# Fitting a helical minibinder around an exposed tryptophan

A tryptophan lay exposed on a strand of the target, a DUF5666 domain-containing protein from Microvirgula, with an arginine, an aspartate and a valine nearby. Across this patch rested two helices of a 66-residue minibinder.

Target sequence: MLLIAALAGGLALPAQALPPPQAGQLLNVGADAVVAVRLDAVRRDGPSWTIWATVDEVFRAPLRRGDVIQISGFGGDRAPQVGARLVVALERRGAWWSLPSQDQAFPDSPALRAALRRG

Starting binder: MSIEEVLDIAEEIAKEYFKDDPEKAQELFALVMKYYLKILKETGDEENAEKILAEALKKGIEEVEA

Structure prediction before any mutation:
């Protein structure tokens, strides 16, 4: 009970409606695409992971909801999880895309999506 | 057949189809996986991976050669 009350008390501050700083990071890097995606498949590709993902929403790019795209360059020792929802800023690599930096992928959230829609 | 096996098979087929052109092979592989995942999502027919892959390969070849 106390843990729940502490979380509720901590959440009262979001009423100030400041945009998440991740929105600026995604919009200001000059990426070829900024999209919300859901991961369909993941494969180890040497030191990194390649993912296949379905576009849920487009904030920048000539992509459409429902498109399936291949993204290389996910770092880390753990595989990204199938079904995960992310917002990513991507660089075009011919027929596929790359994630240039781990600072260009964030968990999806309603606040982040709302901020990205505002530009 | 698992998604990992599909990825391996699709990549091998694409590399063989364009064995003298790695960039075209990569394009075909990307297209095949695009169509495979779209068809799988639309049909929900996870037990028919080989049939879905065959259809995806057909669509990928048609697009890369168009």
């Amino acid at each position: 009970m106390l843990l729940i009350a502490a979380l509720a008390g901590g959440l009262a501050l979001p009423a100030q409606a400041l945009p998440p700083p991740q929105a600026g990071q995604l919009l200001n890097v000059g990426a070829d695409a900024v999209v919300a995606v859901r991961l369909d498949a993941v494969r180890r590709d040497g030191p990194s992971w390649t993912i296949w993902a379905t576009v849920d929403e487009v904030f920048r790019a000539p992509l459409r909801r429902g498109d399936v795209i291949q993204i290389s360059g996910f770092g880390g020792d753990r595989a990204p999880q199938v079904g995960a929802r992310l917002v990513v800023a991507l660089e075009r690599r011919g027929a596929w895309w790359s994630l240039p930096s781990q600072d260009q992928a964030f968990p999806d959230s309603p606040a982040l999506r709302a901020a990205l829609r505002r530009g | 057949m698992s998604i990992e096996e599909v990825l391996d098979i699709a990549e091998e087929i694409a590399k063989e189809y364009f064995k003298d052109d790695p960039e075209k092979a990569q394009e075909l592989f990307a297209l095949v996986m695009k169509y495979y995942l779209k068809i799988l999502k639309e049909t929900g027919d996870e037990e028919n991976a080989e049939k879905i892959l065959a259809e995806a390969l057909k669509k990928g070849i048609e697009e890369v050669e168009a």

A script chose the swaps, and each candidate was compared with the incumbent, the best design up to that point. All structures and effects on binding came from a structure prediction model, so they are plausible guesses rather than measurements.

In the starting model, the binder's first helix placed I3 against target A41 and L7 against target R43 and W52, the exposed tryptophan. Binder D8 and E11 formed salt bridges with R43. Along the second helix, Q26 and E27 met target W96 and A95 respectively, F29, M33 and L37 gathered around W52, and K38 leaned on target V68.

## The second helix across the site

The first candidate combined F18Y and A30V. Binder F18 sat in a loop with no lasting target contact, while A30, on the second helix, only grazed target Q70 and A95. The calculation favored the pair, and both swaps were carried forward. Y18 stayed clear of the target, but V30 now packed against A95. Valine's extra methyl groups may have filled a small gap, although a contribution from the tyrosine could not be excluded.

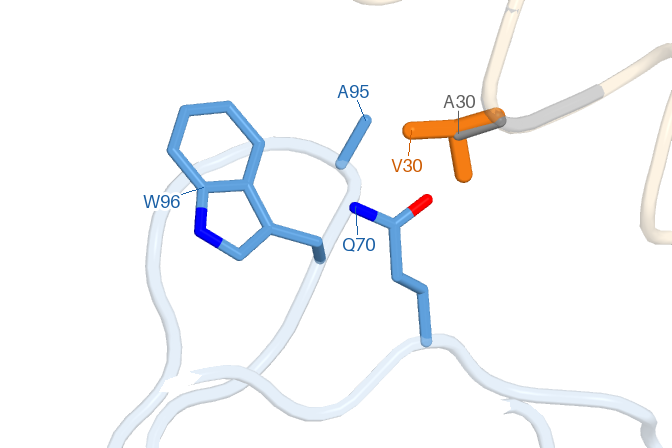
Binder swap A30V, with the old side chain in gray, the new one in orange, and target Q70, A95 and W96 in blue. The close-ups each come from a single predicted structure, whose polar contacts are dashed; the text follows the consensus of the predictions, so the two can differ.

Next came F29Y with L37Q. Binder F29 rested on target W52, and L37 lay against D40, W52 and V68. Predicted binding was much weaker, and the model could no longer place the binder with confidence. Both swaps brought polar groups to the greasy surface around the tryptophan, where they may have had to shed water without gaining hydrogen bonds in return.

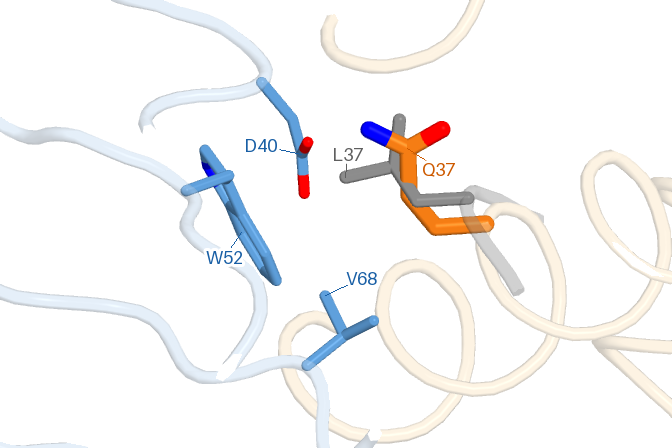
Binder swap L37Q beside target D40, W52 and V68.

## Beside the target's R43 and V68

L7V and K34E altered both contacting helices. Binder L7 touched target R43 and W52, while K34 lay against V68. This candidate was disfavored by the calculation, and no reliable bound arrangement emerged. Valine, a carbon smaller than leucine, may have fallen short of the tryptophan, but the charge reversal at position 34 could also have been responsible.

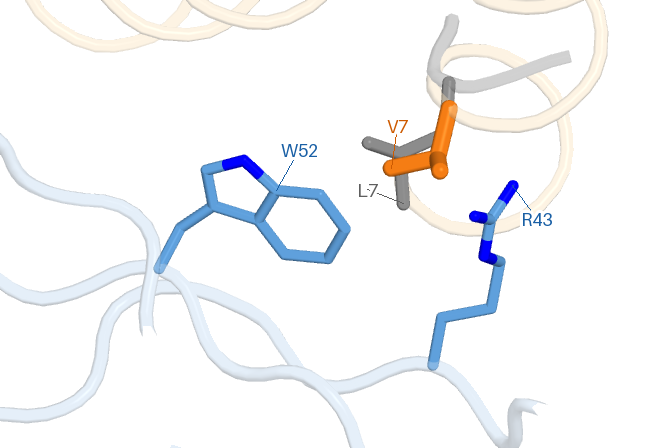
Binder swap L7V near target R43 and W52.

Another candidate changed the same residues through L7M and K34Q, again replacing the leucine on target R43 and W52 and the lysine on V68. It was predicted to impair binding severely, leaving the binder's position uncertain. Methionine is hydrophobic but more flexible than leucine, so it may have packed less firmly. Its effect could not be separated from the loss of the lysine.

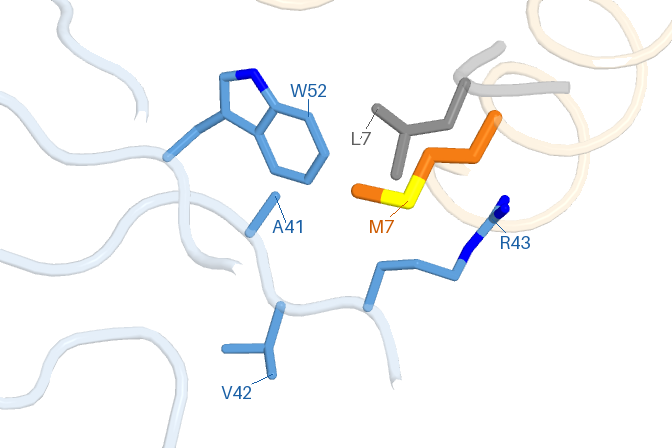
Binder swap L7M with target A41, V42, R43 and W52.

## The two ends of the second helix

Q26M and L37K lay far apart on the second helix. Binder Q26 leaned on target W96, and L37 occupied the patch formed by D40, W52 and V68. The pair was computed to be highly unfavorable, with no dependable model of the complex. A lysine near an aspartate might suggest a salt bridge, but this position also faced nonpolar side chains. Together with the L37Q candidate, the result hinted that position 37 needed a hydrophobic residue, though each had carried a second swap.

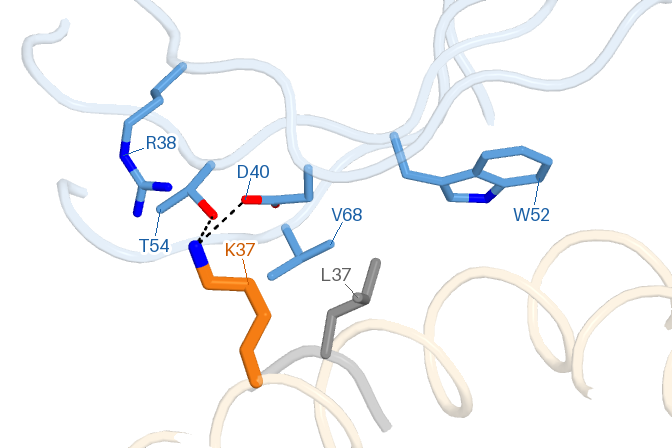
Binder swap L37K among target R38, D40, W52, T54 and V68.

One turn farther along, K41T replaced a binder lysine that formed a salt bridge with target D40 and touched T54. Predicted binding was essentially unchanged, and the incumbent kept its lysine. The shorter threonine made no persistent target contact, which suggested that the salt bridge contributed little. Charge pairs at the rim of an interface are often worth little because water competes for both partners.

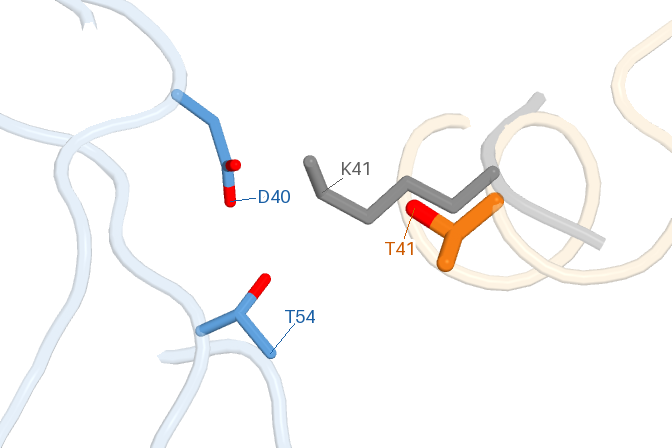
Binder swap K41T beside target D40 and T54.

The next candidate paired Q26E with F29M, changing the binder residues that lay on target W96 and W52 respectively. The calculation strongly disfavored it and found no convincing way to seat the binder. Giving up the flat phenylalanine ring probably cost packing against W52, though a new negative charge beside W96 may also have hurt.

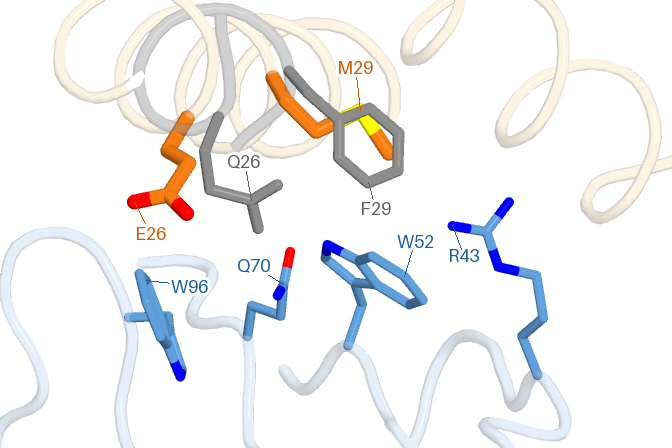
Binder swaps F29M and Q26E with target R43, W52, Q70 and W96.

K38F, made alone, put an aromatic ring where a binder lysine had rested against target V68. Predicted binding was far weaker, and the complex was too uncertain to show new contacts. Lysine can lay its carbon chain on a valine while keeping its charged tip in water, and a rigid, bulky ring may have had no comparable way to fit.

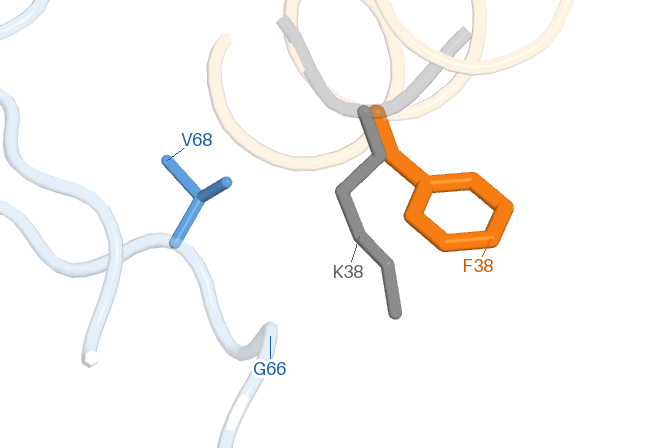
Binder swap K38F near target G66 and V68.

## Around the target's R43 and W52

On the first helix, L7Y replaced the leucine tucked against target R43 and W52. This single swap was computed to be very unfavorable. The binder had no well-defined placement afterward, plausibly because tyrosine was too large for the space beside those target side chains.

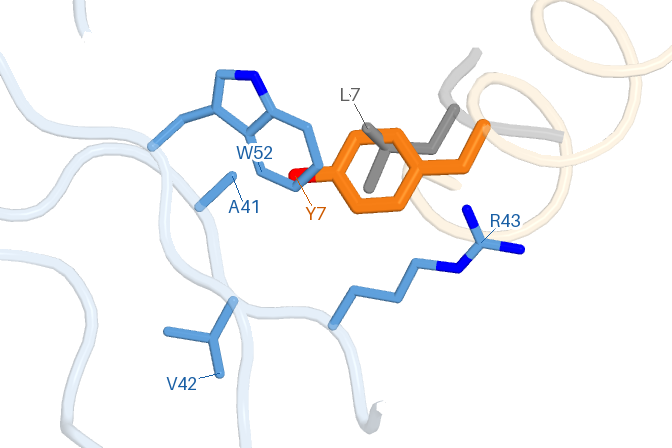
Binder swap L7Y alongside target A41, V42, R43 and W52.

A turn away, E11W exchanged a binder glutamate that formed a salt bridge with target R43. It was predicted to impair binding greatly, and the model did not settle on a trustworthy complex. Tryptophan can stack against arginine, but here that possibility apparently did not make up for the lost charge or the added bulk.

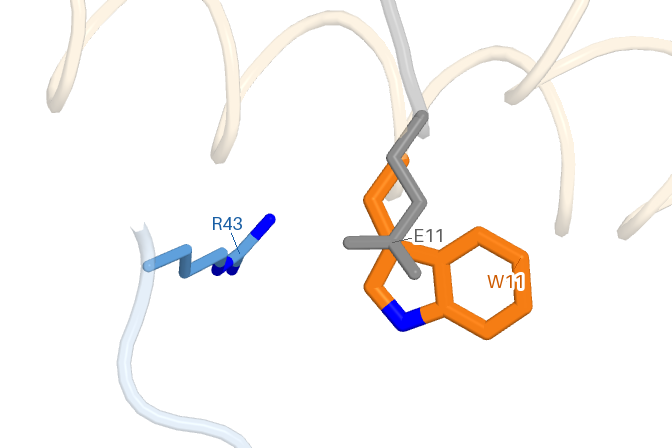
Binder swap E11W next to target R43.

On the second helix, L37F enlarged the residue lying against target D40, W52 and V68. Predicted binding was stronger, and this candidate became the incumbent. F37 kept the leucine's partners and also reached target A41, while binder V30 picked up a contact with W96. The broader ring seemed to cover more of the patch while preserving the nonpolar character that glutamine and lysine had lacked.

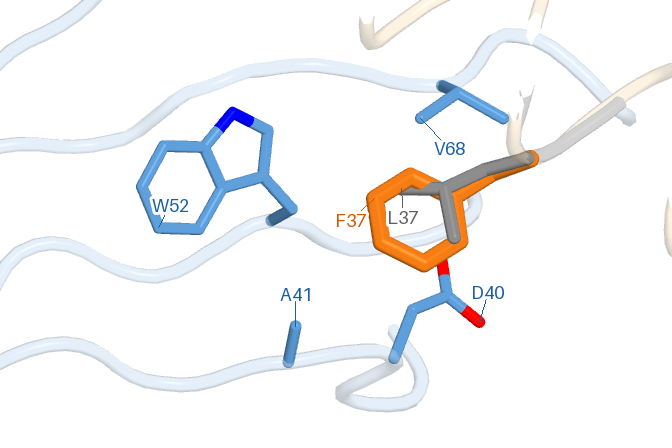
Binder swap L37F with target D40, A41, W52 and V68.

L7N was then tried with E27L. Binder L7 still sat on target R43 and W52, whereas E27, early in the second helix, only brushed A95. The pair was heavily disfavored by the calculation, and no credible bound structure remained. A short, polar asparagine seemed a poor partner for the tryptophan, although the swap at position 27 may have shared the blame.

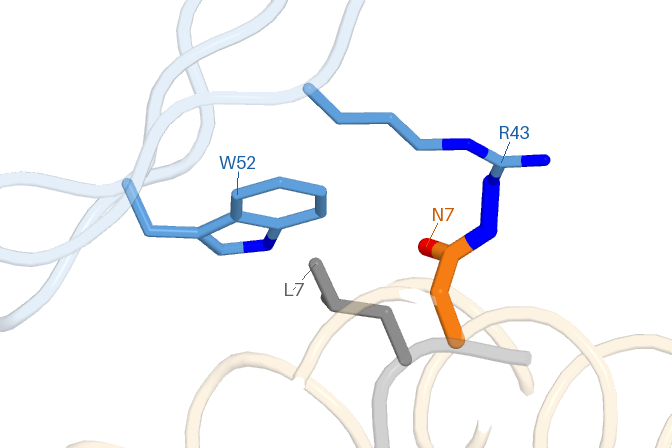
Binder swap L7N beside target R43 and W52.

Another pairing was L7I with Q26P, replacing the leucine on target R43 and W52 and the glutamine on W96. It was predicted to improve binding, and both swaps joined the incumbent. I7 and P26 kept their predecessors' partners, and binder M33 regained the contact with W52 seen in the starting model.

Isoleucine matches leucine in size and greasiness but differs in shape, which may have let the helices settle more closely. Proline is often tolerated near the start of a helix, and its ring can lie well on a tryptophan. Either swap, or both, could have produced the gain.

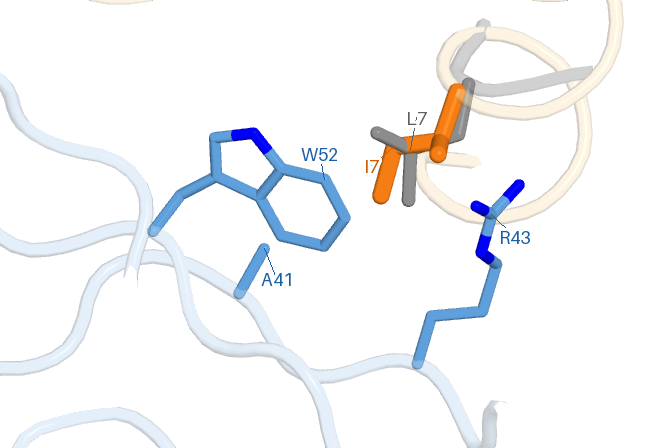
Binder swap L7I near target A41, R43 and W52.

## Behind the binding face

E50P changed a residue in the binder's third helix that had no regular contact with the target. Predicted binding became much weaker. P50 did not engage the target either, yet contacts vanished elsewhere: binder E27 left target A95, F37 left A41, and K41 lost its salt bridge with D40. Proline lacks a backbone hydrogen-bond donor, so at this position it may have distorted the helix and shifted the binding face.

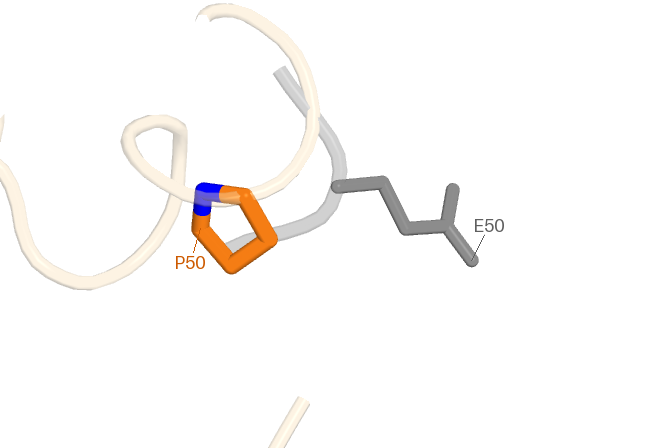
Binder swap E50P, with no target residue close enough to be drawn.

N48E altered a binder loop residue that likewise made no sustained target contact. The swap was computed to be strongly unfavorable, and the binder's placement became unreliable. Interface contacts did not explain this. Asparagine often supports turns and caps helices, so an effect on the fold was one possibility.

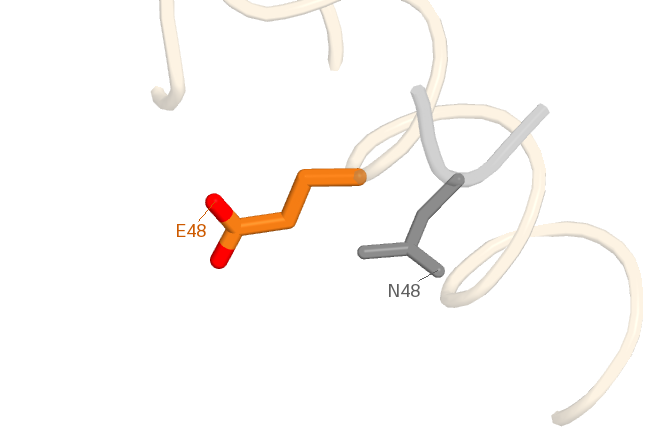
Binder swap N48E, too far from the target for any of its residues to appear.

S2T and A54E affected the binder's N-terminal loop and third helix, where neither original residue held on to the target. The calculation was about neutral on the pair, and the incumbent stayed. The new side chains also remained off the interface, presumably at sites where the fold could accommodate them.

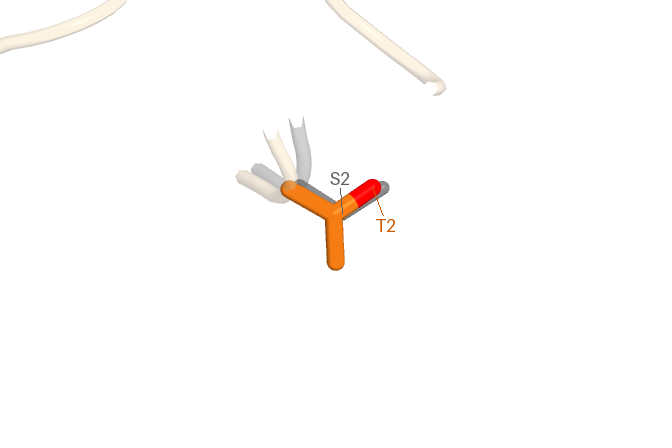
Binder swap S2T, with no target residue near enough to show.

## The acidic pair on the first helix

D8E and E11Y changed the binder residues that formed salt bridges with target R43. The combination was predicted to impair binding sharply, and the model gave no assured arrangement of the two proteins. D8E kept its charge on a longer side chain, while E11Y traded a charge for a ring. The resemblance to E11W pointed toward position 11, but a cost from D8E remained possible.

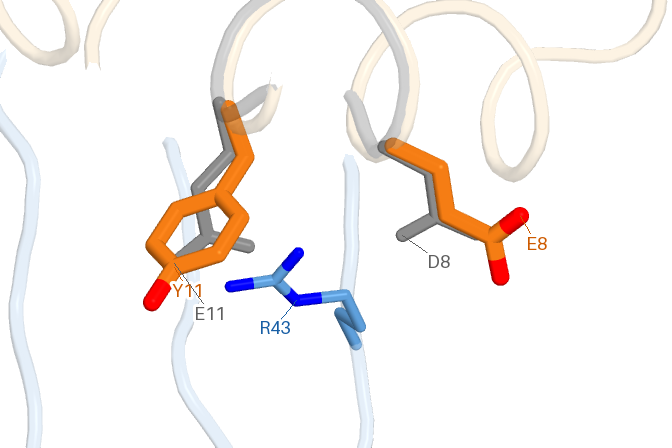
Binder swaps E11Y and D8E near target R43, with the variant laid onto the earlier design's pose.

## The interface as a whole

The best design overall carried L7I, F18Y, Q26P, A30V and L37F. Its predicted binding was far stronger than that of the starting binder, and its interface was modelled with confidence.

Final binder: MSIEEVIDIAEEIAKEYYKDDPEKAPELFVLVMKYYFKILKETGDEENAEKILAEALKKGIEEVEA

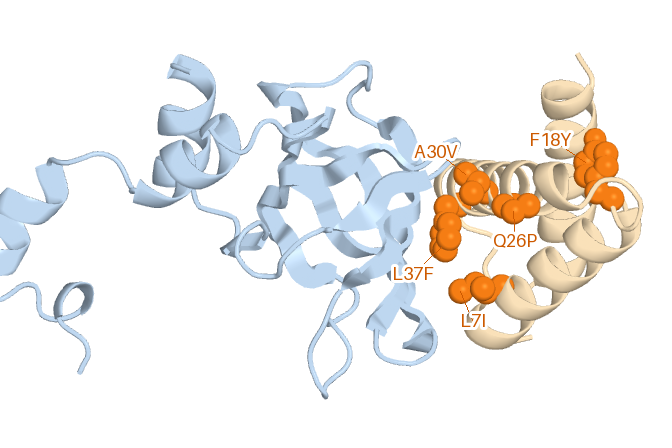
The whole final complex, with the target in pale blue, the binder in pale orange, and side chains that differ from the start as orange spheres.

The predictions favored a closely fitted hydrophobic cover for target W52, built from binder I7, F29, M33 and F37. The clearest gain came from phenylalanine at position 37, which also touched target D40, A41 and V68, while candidates with a polar or charged residue there fared badly. Position 7 suited leucine or isoleucine. Tyrosine was disfavored there on its own, and valine, methionine and asparagine were disfavored alongside other swaps. Position 29 appeared best left as phenylalanine, though it was changed only in pairs.

Around that core, the calculation favored keeping binder D8 and E11 opposite target R43, with the firmer evidence for E11, whereas the salt bridge from K41 to target D40 looked dispensable. Near target W96 and A95, compact nonpolar residues, P26 and V30, belonged to favored candidates, although neither was tested alone.

The predictions argued against adding aromatic rings indiscriminately, since the benefit at binder position 37 did not extend to positions 7, 11 or 38. They also argued against glutamate at 48 and proline at 50, away from the target. What they favored was an intact helical scaffold presenting well-sized nonpolar side chains to W52 and acidic ones to R43.